Q: How does a small helical protein grip a surface where hydrophobic side chains lie among flexible, positively charged lysines? The target is small ribosomal subunit protein uS8 from Flavobacterium psychrophilum, and the binder is a 67-residue minibinder.

Target: MYTDPIADYLTRVRNAAKANHKVVEIPASNMKKEITKILFDQGYILSYKFEDNAVQGSIKIALKYDKVTKESVIRDIQRISKPGLRKYSGSSTIPRILNGLGIAIVSTSKGLMTGKLAKQLNVGGEVICYVY

Starting binder: SAEYMALFELLLDVIKEQAKSPKYIRRARRLVRDVRQSEYAEDEDYLERVLAEFEQILREVREENAQ

Predicted starting complex, target first:
Amino acid sequence: MYTDPIADYLTRVRNAAKANHKVVEIPASNMKKEITKILFDQGYILSYKFEDNAVQGSIKIALKYDKVTKESVIRDIQRISKPGLRKYSGSSTIPRILNGLGIAIVSTSKGLMTGKLAKQLNVGGEVICYVY
Amino acid sequence: SAEYMALFELLLDVIKEQAKSPKYIRRARRLVRDVRQSEYAEDEDYLERVLAEFEQILREVREENAQ
């Protein structure tokens, strides 16, 4: 039994990237799907596919590696808000990750989005993770 | 290898889905470009298969839009 399925998702992505795997497959959920879309839109993964199957569905992610350095584009992912210790931020206090070289993913009343977009829309929310 | 086949199947499925709509064809072209610029481009046979399937899908979309 997992008490934090989002942490499990992030750990599986991080571990697959460290191991230089080409594809990672993770059980689906709506929040995991939204995080995956943001990772793709921000350039951290090469591609993704949502597969519906009889039980839960799955998310397949094609991981992205630099042609020259061979290093993963995803250098790290940090789970921030956790069950039992939620972390929130107002629109003006969302941190800039690595001077804009990384992102924060924030769950807001207007949906899951990057910290940059949350600032632009003047909304705060729960800080889910940092990606860099 | 089995890992390359899993990647190949995933990329083709994504290209097929994106090519169903003219709105998303630009994303499909970007995916092909990203594959060419990635470490995966060192497998020339794999890249040729992806490109050939992509071009076929684009031909079918163009024919549908021309009716």

A: It has to cover the nonpolar surface while leaving each charge with water or a partner. All the structures and binding changes here are predictions, not measurements. Each trial makes one or more swaps in the reference, meaning the best binder so far.

Q: What happens with A6->F and L31->Y together?

A: Binder A6, in helix 1, grazes target V23, while L31, in helix 2, rests against target L46. Predicted affinity falls. No reliable pose emerges, so although either ring may be too bulky, neither swap can be blamed alone.

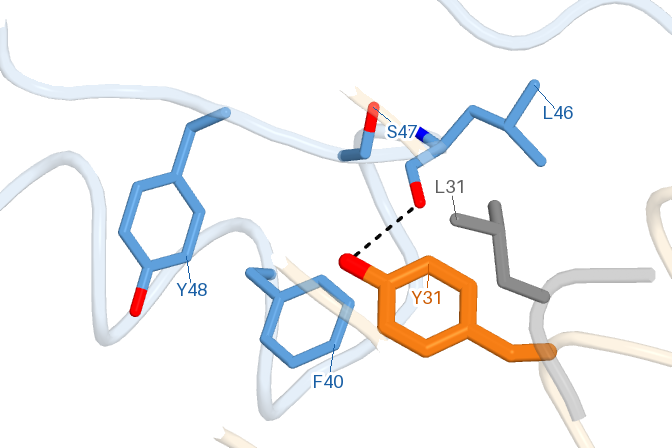
L31->Y, with the old side chain gray, the new one orange, and target F40, L46, S47 and Y48 blue. The close-ups each come from a single predicted structure, whose polar contacts are dashed; the discussion ignores those that don't recur across predictions.

Q: What about L11->F in helix 1?

A: Binder L11 lightly touches target L46, S47 and A62. The variant is a poorer predicted binder. Its placement is uncertain, but a rigid ring may not fit where leucine does.

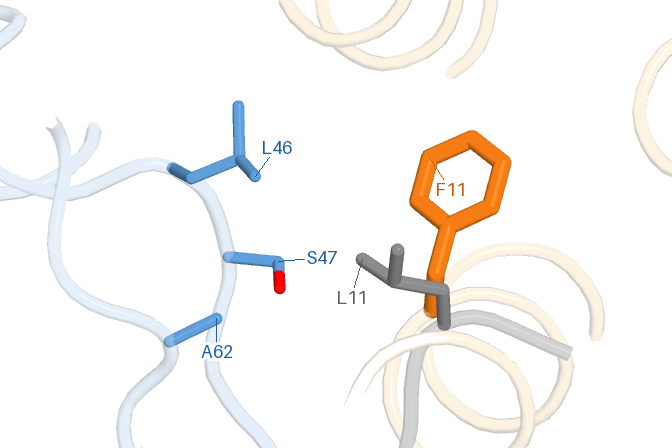
L11->F beside target L46, S47 and A62.

Q: And Q37->E in helix 2?

A: The glutamine just reaches target K67. Predicted affinity is essentially unchanged. Glutamate also only brushes that lysine, probably too loosely for the opposite charges to matter. The starting design remains the reference.

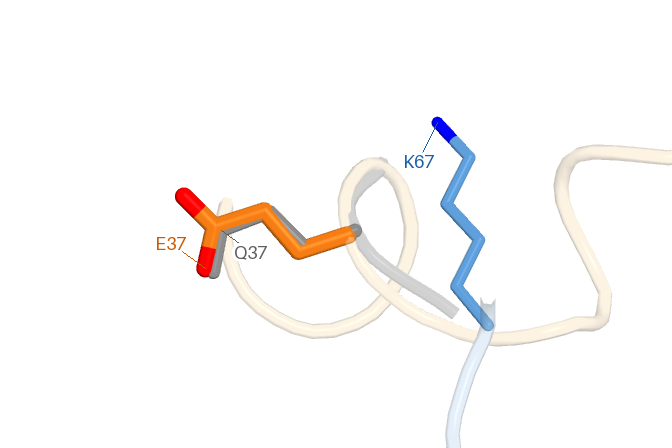
Q37->E beside target K67.

Q: What does L10->N do?

A: Binder L10, in helix 1, lies against target V23, K49, K60 and A62. The predicted effect is negative. There is no dependable pose, but a polar amide likely suits this patch poorly, since even its lysines offer hydrocarbon stems to pack against.

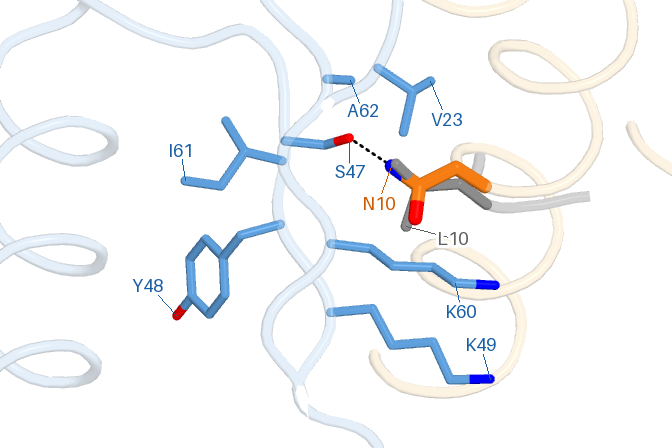
L10->N among target V23, S47, Y48, K49, K60, I61 and A62.

Q: And L10->I, replacing the same leucine on the same patch?

A: Predicted affinity rises, and this becomes the reference. Isoleucine keeps the contacts with target V23 and K60, and the binder shifts. Binder E17 and E48 form salt bridges with target K49 and K22 respectively, and binder E3 settles against target H21. Binder D13 loses its bridge to target K49, while L31 and E39 leave target L46 and Y65. The benefit may come from this repositioning more than from local packing.

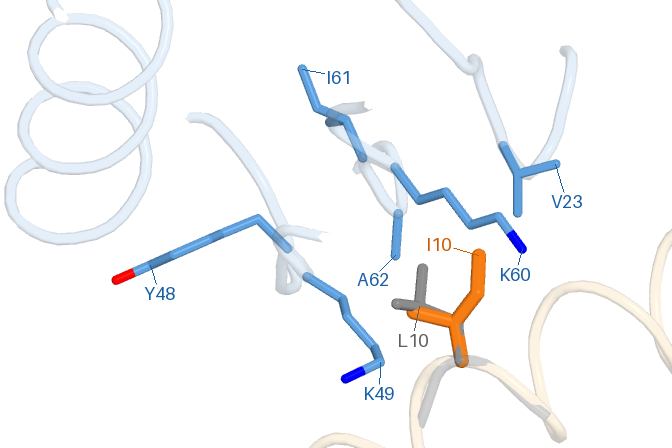
L10->I among target V23, Y48, K49, K60, I61 and A62.

Q: How does A52->D fare in helix 3?

A: The alanine has no lasting contact with the target. The swap brings a predicted gain and joins I10 in the reference. The aspartate forms a salt bridge with target K67, which plausibly gives helix 3 an extra anchor.

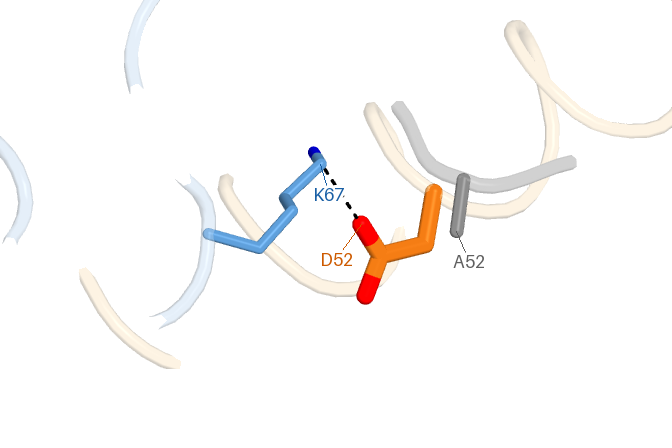
A52->D beside target K67.

Q: With D52 in place, what does I10->L do?

A: Binder I10 sits against target V23 and K60. Predicted affinity is much lower. Leucine regains target K49 and A62, and the pose shifts, restoring packing by binder L31, E39 and Y40. However, binder E3 and Y4 lose hydrogen bonds to target K22, and E17 loses its bridge to target K49. Those polar links may be worth more than the recovered packing.

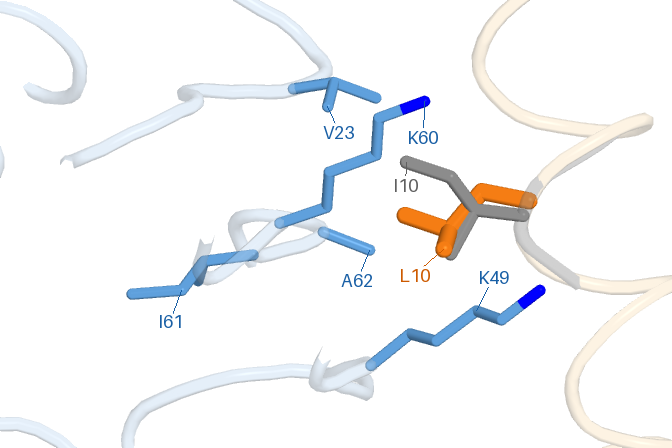
I10->L among target V23, K49, K60, I61 and A62.

Q: What about I57->V in helix 3?

A: Binder I57 makes no consistent target contact. There is a large predicted loss, with no trustworthy pose. Interface contacts don't explain it; perhaps the smaller side chain loosens the binder's own core.

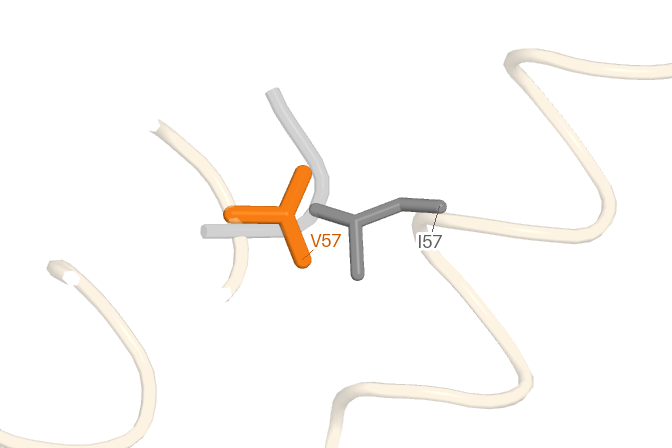
I57->V laid onto the earlier design's pose, with no target residue near enough to draw.

Q: And A2->P, at the start of helix 1?

A: This alanine also lacks a steady partner on the target. Predicted affinity falls sharply, and the binder cannot be placed with confidence. Proline might disturb the start of the helix, though the contacts offer no explanation.

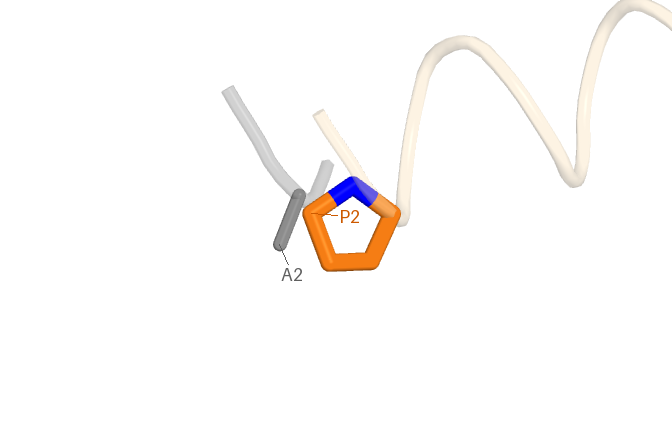
A2->P, with no target residue near enough to draw.

Q: What comes of E55->W?

A: Binder E55, in helix 3, leans on target L46 and pairs with target K67. The variant is a far poorer predicted binder. Its pose is unresolved, but tryptophan cannot keep the salt bridge, and its bulk may add crowding.

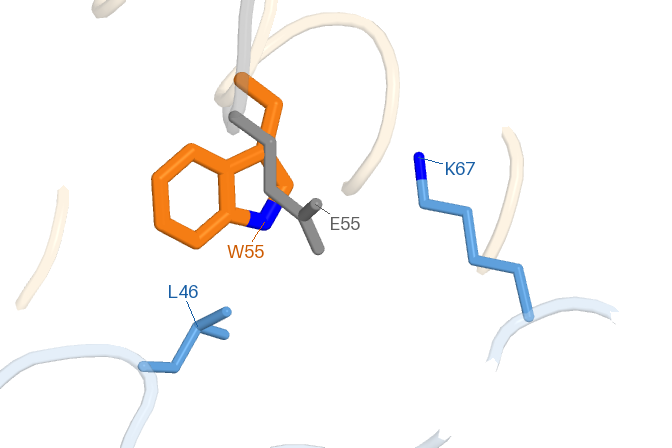
E55->W beside target L46 and K67.

Q: Suppose I10->L comes with E53->R?

A: Binder I10 contacts target V23 and K60, while E53, in helix 3, has no stable target contact. The predicted effect is strongly negative, and no clear pose emerges. I10->L alone already gives a large loss, so the arginine evidently fails to rescue it.

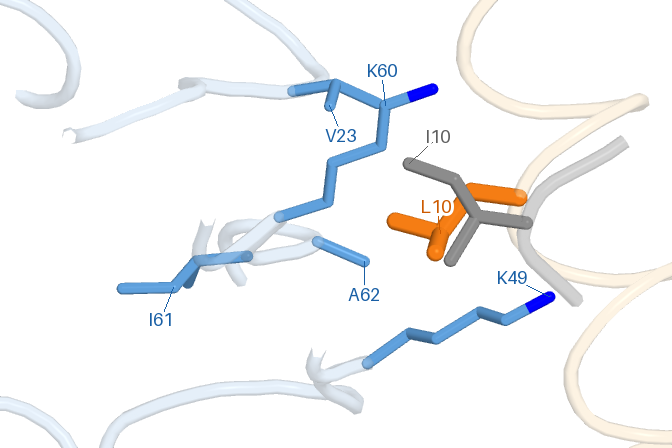
I10->L with target V23, K49, K60, I61 and A62.

Q: What does E3->L do in helix 1?

A: Binder E3 lies against target H21 and K22, hydrogen bonding to the histidine and to the lysine's backbone. Predicted affinity is far lower. The bound arrangement is uncertain, but leucine's side chain cannot make those hydrogen bonds, which is a likely cause.

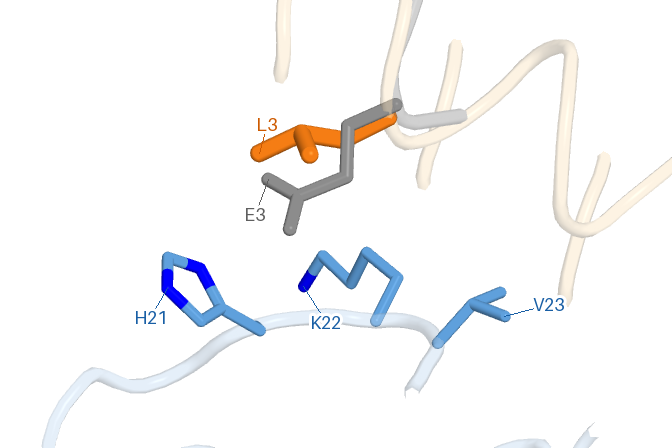
E3->L laid onto the earlier design's pose, beside target H21, K22 and V23.

Q: And E3->A together with E55->A?

A: Binder E3 holds target H21 and K22, and E55 holds target L46 and K67. The pair gives a large predicted loss. The alanines merely skim target K22 and L46 respectively. Losing the polar links probably matters, though this trial cannot divide the cost between the swaps.

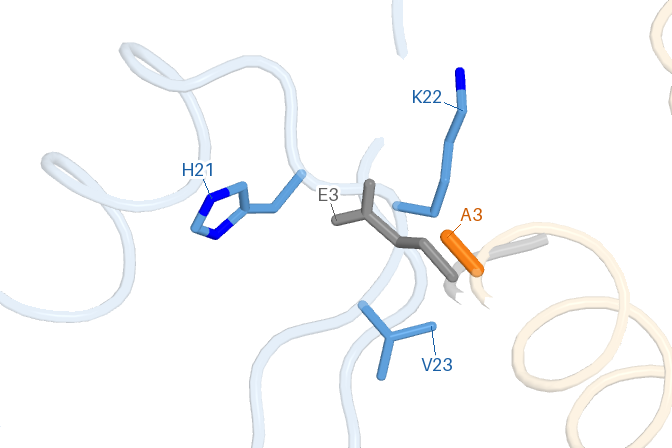
E3->A beside target H21, K22 and V23.

Q: How about D13->E in helix 1?

A: Binder D13 rests on target K49, close to the like charge of target E51. Predicted affinity falls steeply. No convincing pose is available, but the longer side chain might bring its negative charge nearer to that glutamate.

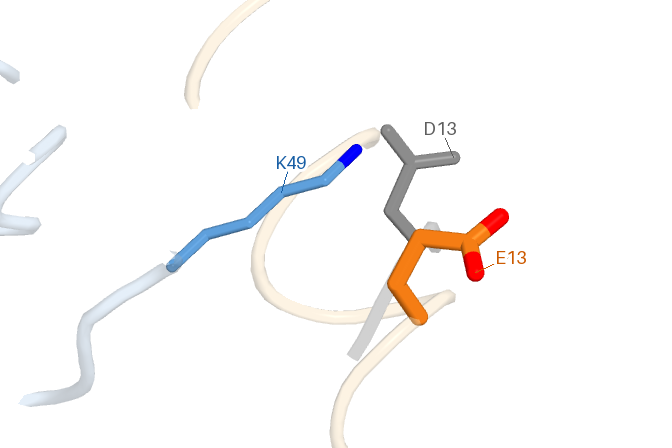
D13->E beside target K49.

Q: What does E3->A do by itself?

A: It removes the glutamate that engages target H21 and K22. This is a much poorer predicted binder, with no settled pose. Since both alanine and leucine do badly here, the carboxylate's hydrogen bonding looks important.

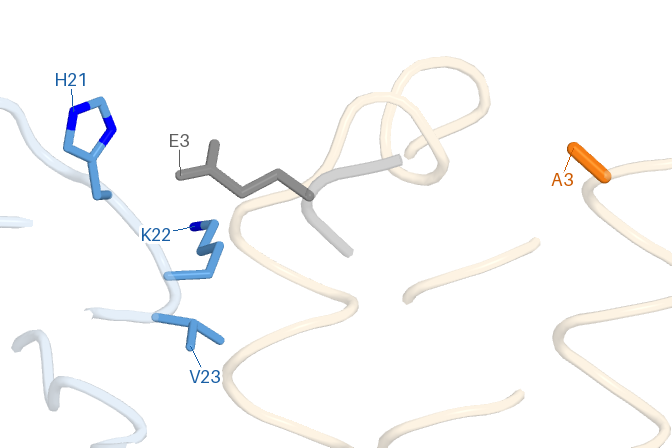
E3->A laid onto the earlier design's pose, beside target H21, K22 and V23.

Q: And A6->H?

A: Binder A6 makes only glancing contact with target V23. The predicted effect is strongly negative, and the complex is poorly defined. Together with the earlier trial containing A6->F, this suggests little room for a ring here.

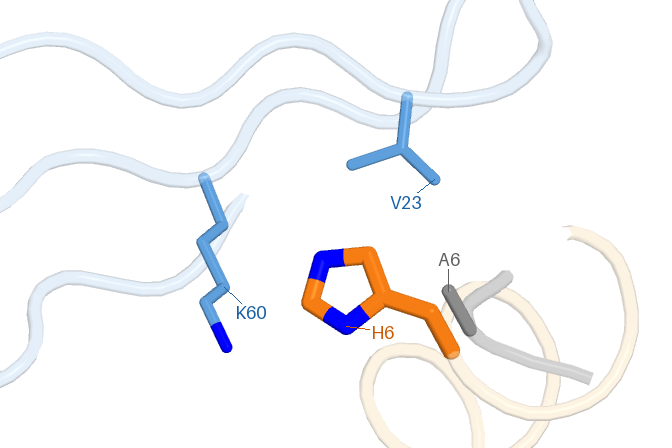
A6->H laid onto the earlier design's pose, beside target V23 and K60.

Q: What happens with L11->I?

A: In the current reference, binder L11 presses against target L46. Predicted affinity is lower. Isoleucine keeps that contact and adds target S47, while binder I10 gains packing with target S47 and Y48 and a backbone hydrogen bond to S47. But binder E3 lets go of target H21, and Y4 loses its hydrogen bond to target K22. The new contacts apparently do not repay those losses.

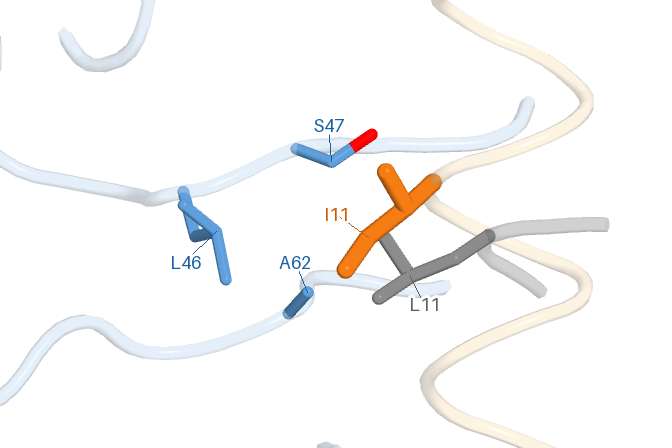
L11->I beside target L46, S47 and A62.

Q: What about I10->L with V32->I?

A: Binder I10 touches target V23 and K60, while V32, in helix 2, has no persistent target contact. Predicted affinity rises greatly, making this the reference. Leucine covers target V23, K49, K60 and A62. Binder E3 gives up its packing on target H21 and its bond to the backbone of target K22, but the Y4 hydrogen bond and E17 salt bridge survive this time.

Binder I32 has no steady target contact either, yet it is all that separates this variant from I10->L alone. It may adjust the binder's internal packing so that leucine and those polar links fit together. Its effect without L10 is unknown.

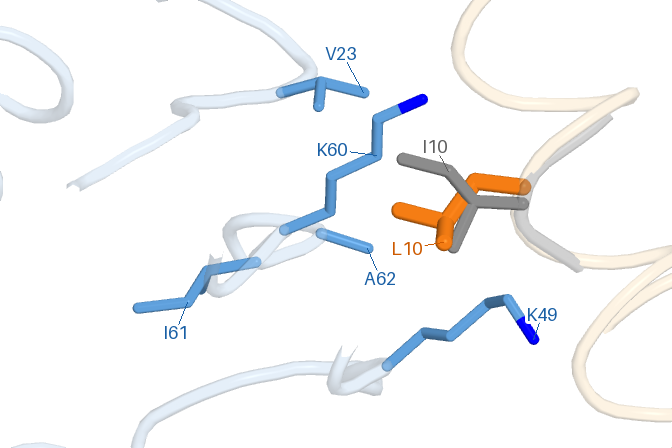
I10->L amid target V23, K49, K60, I61 and A62.

Q: Which design is best overall?

A: That one, a far better predicted binder than the start. It carries V32->I and A52->D, with position 10 back to leucine, and its interface is modelled with confidence.

Final binder: SAEYMALFELLLDVIKEQAKSPKYIRRARRLIRDVRQSEYAEDEDYLERVLDEFEQILREVREENAQ

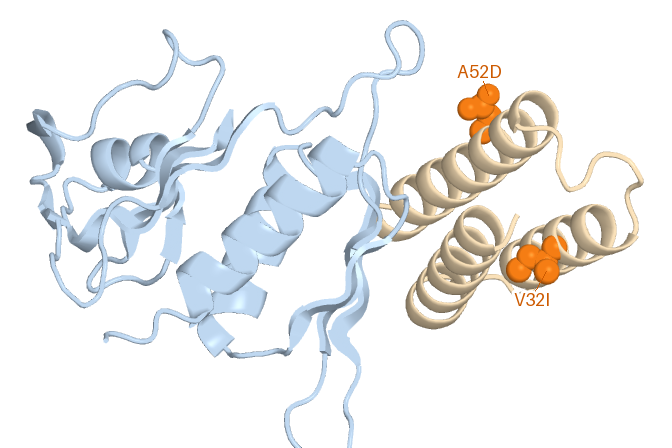
The whole final complex, with the target pale blue, the binder pale orange, and side chains that differ from the start as orange spheres.

Q: So what does this target want from a binder?

A: The predictions favor an aliphatic face on helix 1, with binder L7, L10 and L11 covering target V23, L46, A62 and nearby lysines. Around it, they favor polar partners: binder E3 and Y4 hydrogen bond to target H21 and K22, E17 pairs with target K49, E48 with target K22, and D52 and E55 with target K67. Binder R62 adds packing against target F40.

They also favor choosing position 10 together with the rest of the binder: isoleucine does better alongside V32, but leucine with I32 does best. They disfavor asparagine at binder position 10, a ring at 6, phenylalanine or isoleucine at 11, a longer acid at 13, and nonpolar replacements for E3 or E55. Even away from the contacts, proline at 2 and valine at 57 are costly. Above all, they favor hydrophobic packing that leaves the surrounding hydrogen bonds and salt bridges largely intact.